The target was 2-phospho-L-lactate guanylyltransferase from an unclassified Jatrophihabitans.

Target sequence: MQWRVVVPIKHGAPAKTRLRPATREQAHHAELVRAIQLDTLGAVLALRTHPLLGGLFVVSGQASGQMTGQLSGQVPGQLSVHPAMALPAMALPAEIEVLPDAGGGLNPALAAAAAELARRFPGDGVVAMVGDLPALRAADLLAVLHQAPAAGRGFVRDADGSGTTLLTAGPGTPLAPLFGPGSAQRHLDSGARELDAAASLRCDVDSAADLHRCLQLGVGMLTSQLVAHLV

Starting minibinder sequence: MTPIEQFQEIAKKHKRESEAYMEKYGGPGRLLRLRDFFVAQGNKKVAAFKKEHAAELSDEDRILLDLINHAFYERMTQVKKDLEAQ

Backbone model:
């Protein structure tokens, strides 16, 4: 049994606009958001040869542009249900498969992606994980994959304690994602088992306070370099 | 000029002076001590600035000041690595 990891990619999160006063002289806000996402994905890809990792998948409204690796301002077929899912085009490593956003918001998009992966890989589990963990370490993710139940669902609580950074569903179990404000309790009430995870898997970034907290843990190189340009 | 902009200018000046000193006087075995010394100065500067401007700083402002000070730490660490590679 392997785990299929799915990461939703968002663009222009409102909380990250609070970094603007500090970022306007050194780096654009979009570049910092992108660095955080790439460091998160890079930490997962560090497990690409590990037997437990079956694959890394991204859900994005820019599937056609990202699949070609083409950066284009002219994308006439880009039909995103949520405009924040339409990121500026950039090349992703070939190991990452892009799944189309089925629409309807974050949870329906993750549910649809998880159902597709369950059809393609019926003996494997699915993991939905946020894409804004710049301090994520591969070993910490691996520890959670070892802990995740093969029967039923597991989840990881965020650093605030109210949200969810990771949700697992073993083979044959629907993911049934309930992400959003207060989602830790919703996942718990739905029968998902809370998993024990290191801070690097719990510190997602929506604000300057979150970023400062993640910096204390140590962040990936791209995030570190963008932060250094503040001075 | 906002308090954040004021402190950012203080940190940029400290960065330029610290880099120049490390470039001129840094050598094998000294760069780590110099980096740590300048980082400690940065920590004192942000603490003093927060105390001096306490009435006009929001909680978010204090976090932004900490981010600017952390940027100085990251920059000095990069300068140390660059000079070691020479």

All structures and effects on binding described here were computed rather than measured, and are at best plausible estimates.

The first variant, A11->G in binder helix 1, was predicted to weaken binding greatly. A11 had only grazed target V231, yet with glycine the binder could not be placed reliably on the target. So slight a contact hardly explains the loss; more likely, the flexibility of glycine destabilized the helix. The starting design remained the parent sequence, meaning the best design so far, from which each variant was made and against which it was judged.

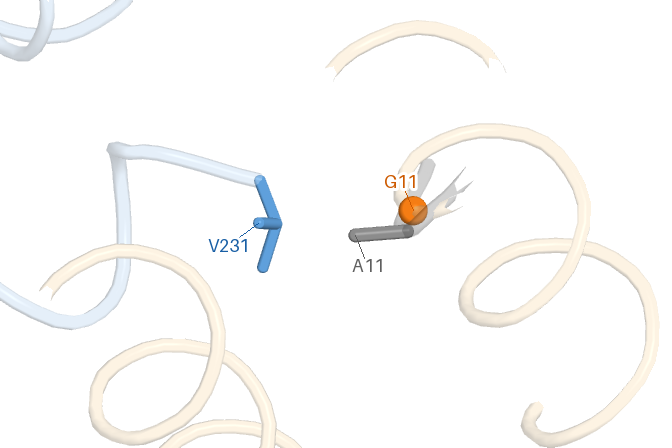
A11->G beside target V231, with the variant overlaid on the parent pose, the old side chain in gray, the new residue in orange and the target in blue. Here and below, any dashes link polar atoms that lie close in one sampled model; some don't hold up in repeat predictions, and the text doesn't count them.

With A71->L in binder helix 3, predicted affinity decreased. A71 had nestled against target V227, L230 and V231, and the leucine variant had no dependable binding mode. Although these neighbors are hydrophobic, the space between them probably suited a methyl group and could not accommodate leucine.

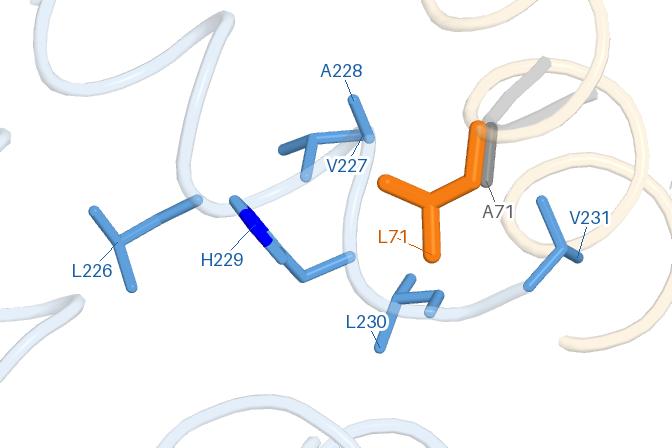
A71->L overlaid on the parent pose, with target residues L226 through V231.

I63->K, also in helix 3, reduced predicted binding. The isoleucine had rested on target A208 and A209, whereas lysine left the binder's position uncertain. A long, charged side chain was presumably a poor match for alanines, whose methyl groups cannot compensate for burying a charge.

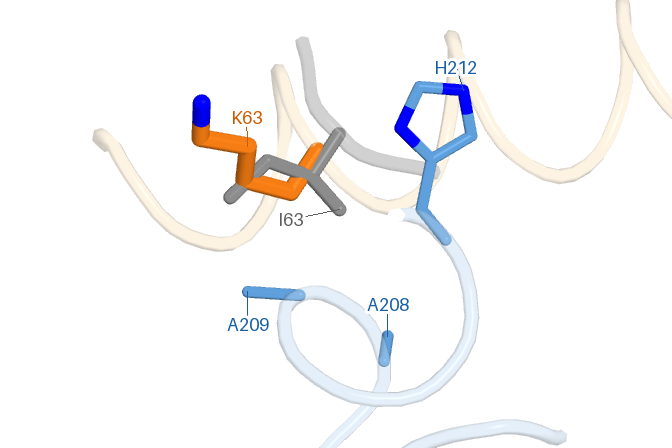
I63->K with target A208, A209 and H212.

Predicted binding was essentially unchanged by E74->Q in helix 3. E74 had hydrogen-bonded to target S224 and lain against target A228. The glutamine instead bonded to the backbone of A228, while binder A71 lost contact with target L230. The negative charge thus seemed dispensable, but the amide offered no advantage and was not kept.

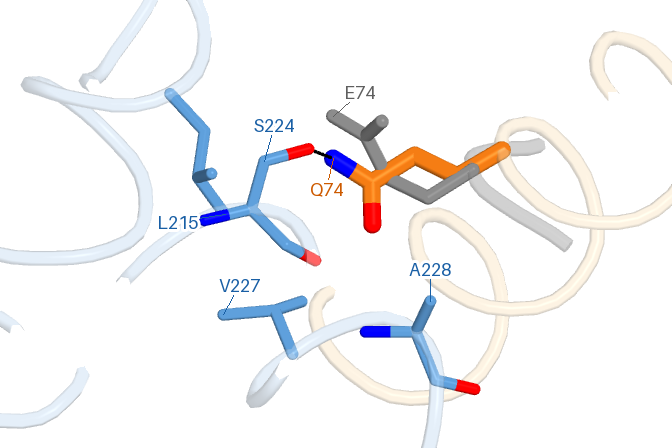
E74->Q with target L215, S224, V227 and A228.

The modelled interaction became much stronger with I63->A. Alanine kept the contacts that isoleucine had made with target A208 and A209, and helix 1 gained new ones: binder I4 met target P21, binder E5 met target R24, and binder Q8 hydrogen-bonded to the backbone of target A22. Binder L67 lost its contact with target H212. The smaller side chain may have let the binder settle in a way that brought helix 1 closer. This variant became the parent sequence.

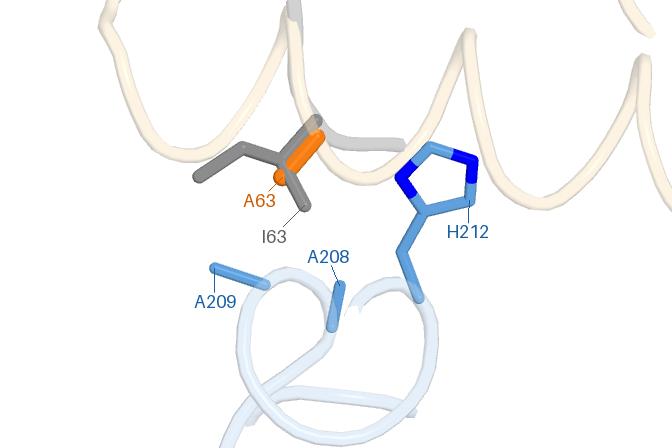
I63->A with target A208, A209 and H212.

E60->R in helix 3 was expected to reduce affinity sharply. E60 had lain against target R18 and formed a salt bridge with it, and after the substitution no convincing complex emerged. Replacing the acid with a bulky arginine plausibly turned attraction into repulsion and crowding in this parent sequence.

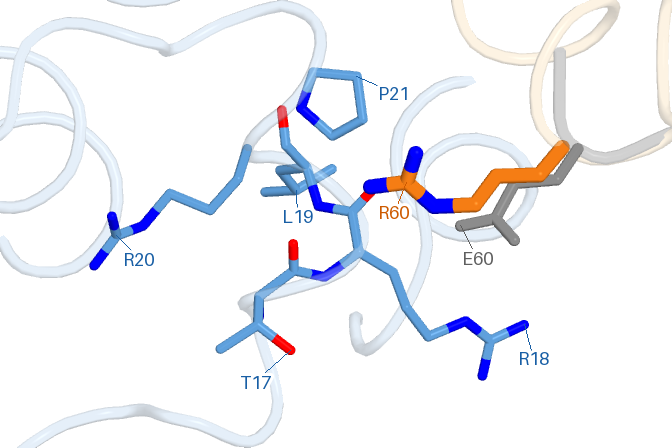
E60->R overlaid on the parent pose, with target T17, R18, L19, R20 and P21.

Predicted affinity decreased steeply with Q8->I in helix 1. Q8 had hydrogen-bonded to target R24 and to the backbones of target A22 and L230, linking segments far apart in the target's sequence. Isoleucine, whose side chain cannot form hydrogen bonds, only brushed L230. Binder I4 and I68 also lost their contacts with target P21 and A22, respectively, suggesting that the glutamine had helped hold this side of the interface together.

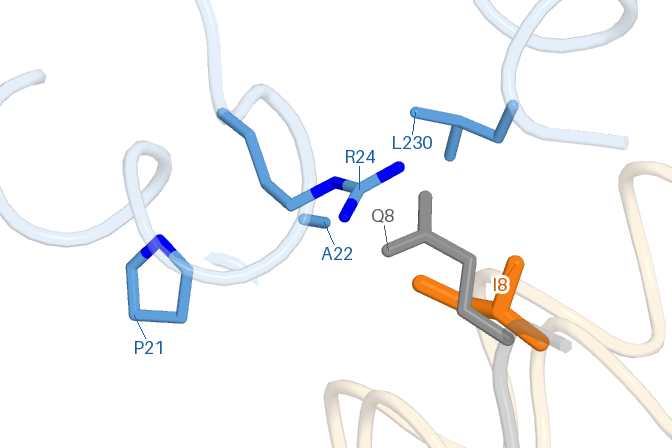
Q8->I with target P21, A22, R24 and L230.

At the same position, Q8->E greatly reduced predicted binding. In place of the glutamine's hydrogen-bond network there was no well-defined bound arrangement. Glutamate has nearly the same shape but lacks the amide NH2 that can donate hydrogen bonds to backbone carbonyls, so the position probably needed a donor as well as a polar group of the appropriate length.

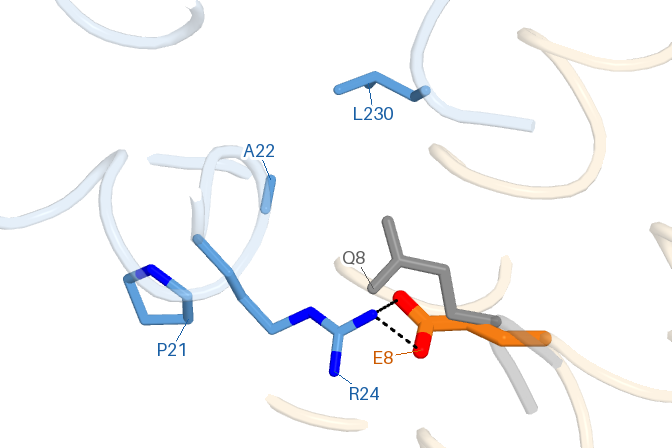
Q8->E with target P21, A22, R24 and L230.

H70->N in helix 3 was predicted to weaken binding. Asparagine still touched target L215, as histidine had, but in helix 1, binder I4 parted from target P21, and binder E5 and Q8 from target R24. The local contact did not explain the result, though losing the broad histidine ring may have shifted how the binder sat.

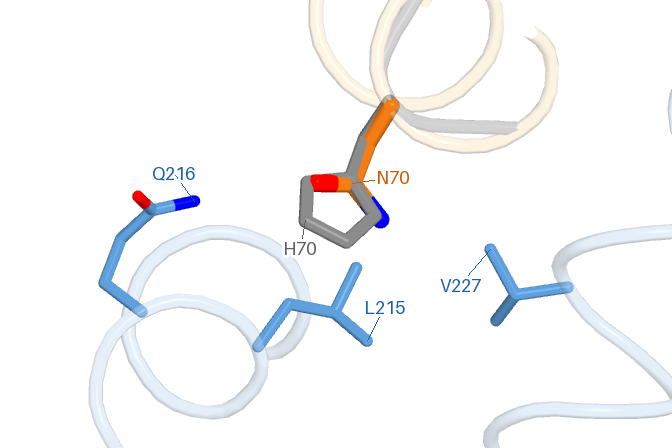
H70->N with target L215, Q216 and V227, the parent binder overlaid on the variant's pose.

With R75->F in helix 3, the modelled interaction got much weaker. R75 had lain along target V231, while phenylalanine made only marginal contact with target A228. Binder L67 and E74 gained packing against target A208 and S224, respectively, but the helix 1 contacts that had arrived with I63->A disappeared. A flexible, positively charged side chain probably suited the end of the target chain better than a rigid aromatic ring.

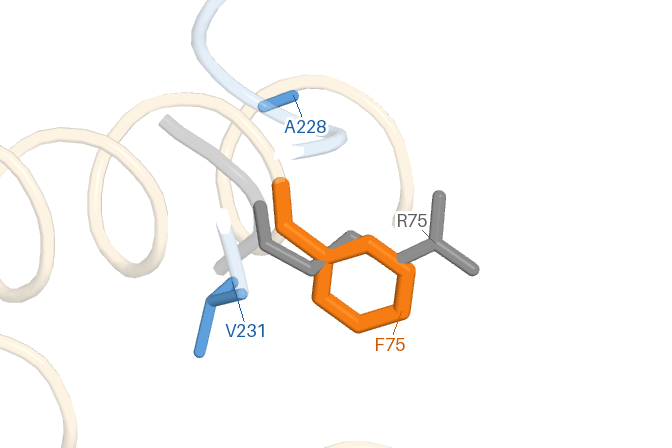
R75->F with target A228 and V231.

The helix 3 substitution I68->L reduced predicted binding. I68 had sat against target A22; leucine only skimmed target A22, L230 and V231. Binder Q8 lost its hydrogen bonds to the target backbone, and binder I4 lost target P21. New contacts from binder L67 to target A208 and from binder H70 to target H212 evidently did not compensate. Since isoleucine and leucine are the same size, the position of the branch seemed to matter.

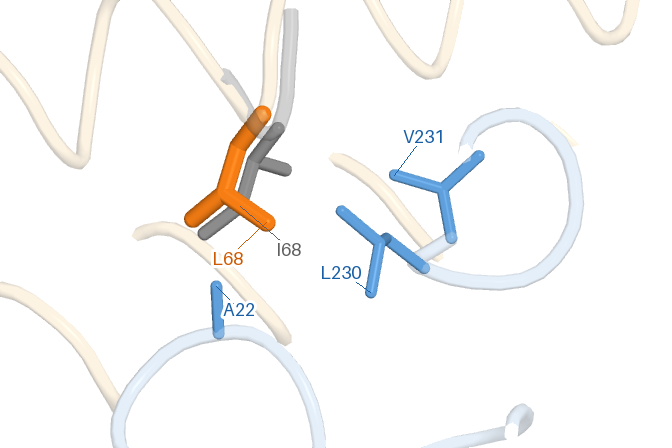
I68->L with target A22, L230 and V231.

E74->L was expected to enhance affinity. Where glutamate had hydrogen-bonded to target S224 and touched A228, leucine fitted against target S224, V227 and A228. Binder Q8 gave up its hydrogen bond to target R24. Together with the neutral result for glutamine, this suggested that the mostly nonpolar face of the target helix gained more from hydrophobic cover than from a hydrogen bond. The substitution was carried forward, making I63->A + E74->L the parent sequence.

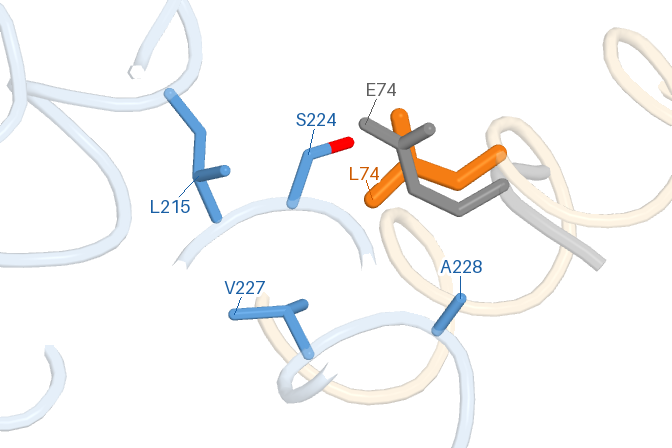
E74->L with target L215, S224, V227 and A228.

Predicted affinity decreased with L67->A in helix 3. L67 had packed against target L211 and L230, whereas alanine came only into glancing contact with target H212, L215, V227 and L230. A methyl group was probably too small to fill this largely hydrophobic space between the target's helices.

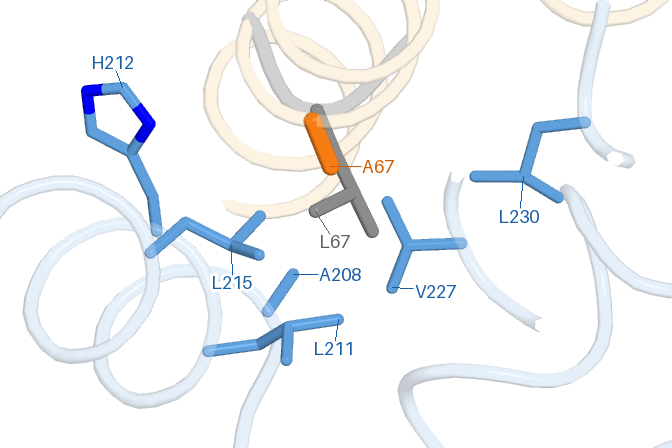
L67->A with target A208, L211, H212, L215, V227 and L230.

Q8->I, this time in the parent sequence carrying L74, was predicted to weaken binding, though less severely than before. The hydrogen bonds to the backbones of target A22 and L230 gave way to a faint contact with L230. Binder H70 gained target H212, and binder L74 lost target S224. Because Q8 no longer bonded to target R24 in this parent sequence, its backbone bonds appeared valuable in themselves.

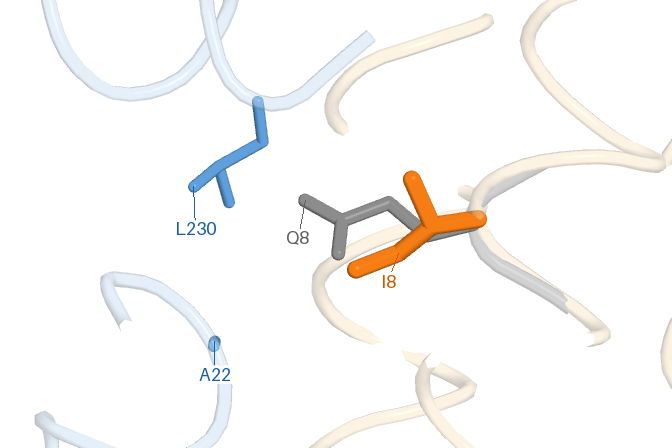
Q8->I with target A22 and L230.

A11->M left predicted binding about the same. Like alanine, methionine only grazed target V231, and the salt bridge between binder E60 and target R18 vanished at no evident cost. Alanine and methionine both favor helices and glycine does not, which fitted a mainly structural role for position 11. The parent sequence kept its alanine.

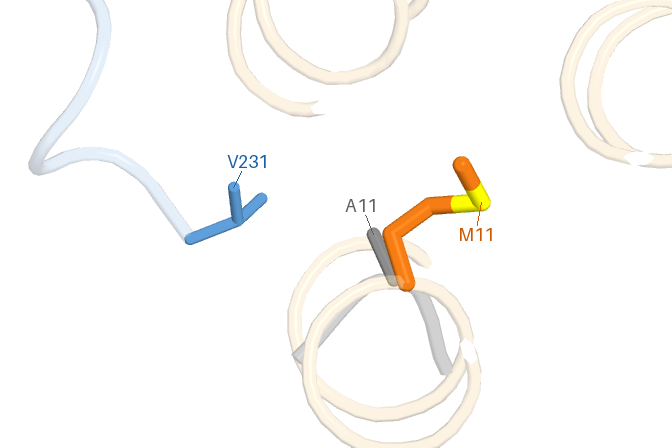
A11->M beside target V231.

The modelled interaction held steady with D66->S in helix 3. Serine lay against target H212 just as aspartate had, and no other contacts changed. This contact apparently did not depend on a negative charge. The substitution was not carried forward.

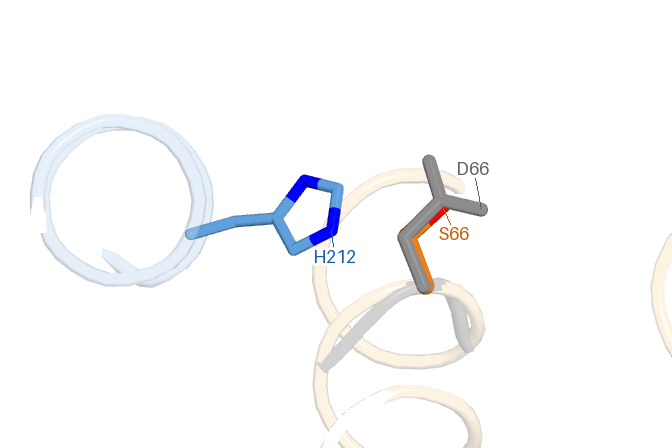
D66->S beside target H212.

L67->V improved predicted binding. Leucine had contacted target L211 and L230; valine kept L211 and took up H212 and L215, all on the same target helix. The gain came despite the loss of the salt bridge from binder E60 to target R18. Given the result with alanine, the site seemed to prefer an intermediate size, with enough hydrophobic bulk to fill the space but less reach than leucine. Valine was retained in the parent sequence.

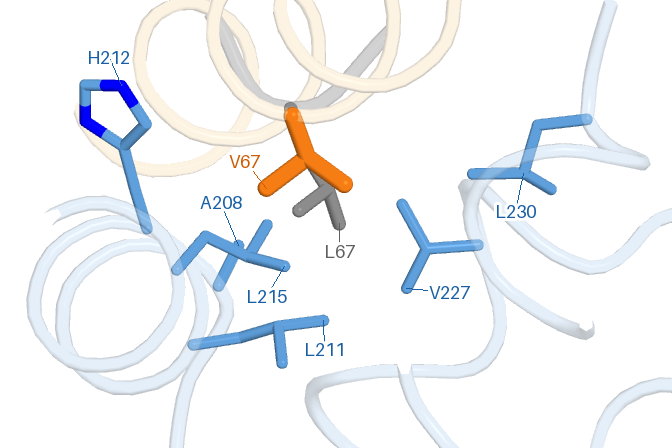
L67->V with target A208, L211, H212, L215, V227 and L230.

With E60->K, predicted affinity was essentially unchanged. In this parent sequence E60 had touched target A208 and hydrogen-bonded to its backbone, and lysine lay against target R18 instead. Unlike E60->R, this charge reversal had no salt bridge to break, which may explain why it was tolerated. However, both the side chain and the parent sequence differed, so the cause remained uncertain. E60 was kept.

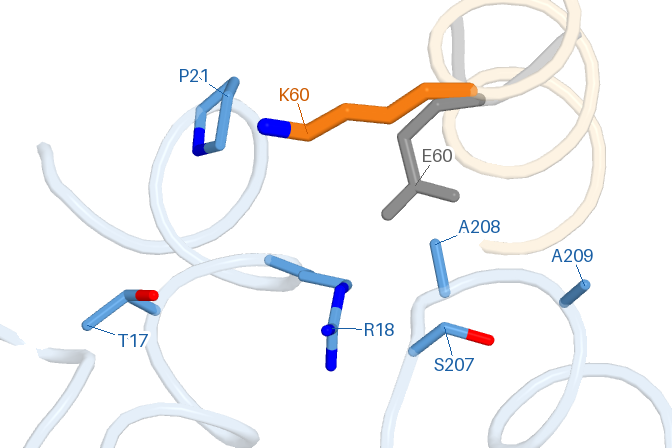
E60->K with target T17, R18, P21, S207, A208 and A209.

The best design overall was I63->A + L67->V + E74->L. Its predicted binding was greatly improved over the start, and its interface was modelled with confidence.

Final sequence: MTPIEQFQEIAKKHKRESEAYMEKYGGPGRLLRLRDFFVAQGNKKVAAFKKEHAAELSDEDRALLDVINHAFYLRMTQVKKDLEAQ

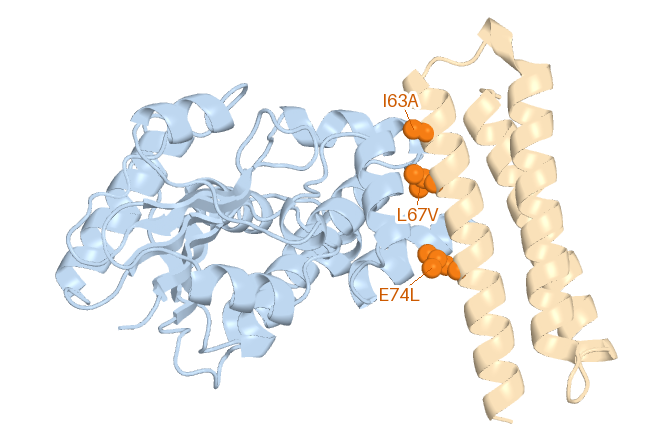
The final complex, with the target in pale blue, the binder in pale orange and the side chains of I63->A + L67->V + E74->L as orange spheres.

Against this target, the predictions favored a binder whose helix 3 presented nonpolar side chains closely matched to the available space. That meant alanine at position 63 against target A208 and A209, valine at 67 against target L211, H212 and L215, alanine at 71 against target V227, A228 and V231, and leucine at 74 against target S224, V227 and A228. Around these, the binder did best with isoleucine at 68, histidine at 70 on target L215, and hydrogen-bond donors for the target backbone: Q8 for L230, and R75 for A228 and V231. Binder K12, K15 and L64 also made contacts but were never varied.

Binder position 11 accepted either helix-favoring residue tried, position 66 accepted aspartate or serine, and position 60 accepted lysine once it no longer formed a salt bridge. The predictions disfavored glycine at 11, isoleucine or glutamate at 8, lysine at 63, alanine at 67, leucine at 68 or 71, asparagine at 70, phenylalanine at 75, and arginine at 60 where glutamate had paired with target R18.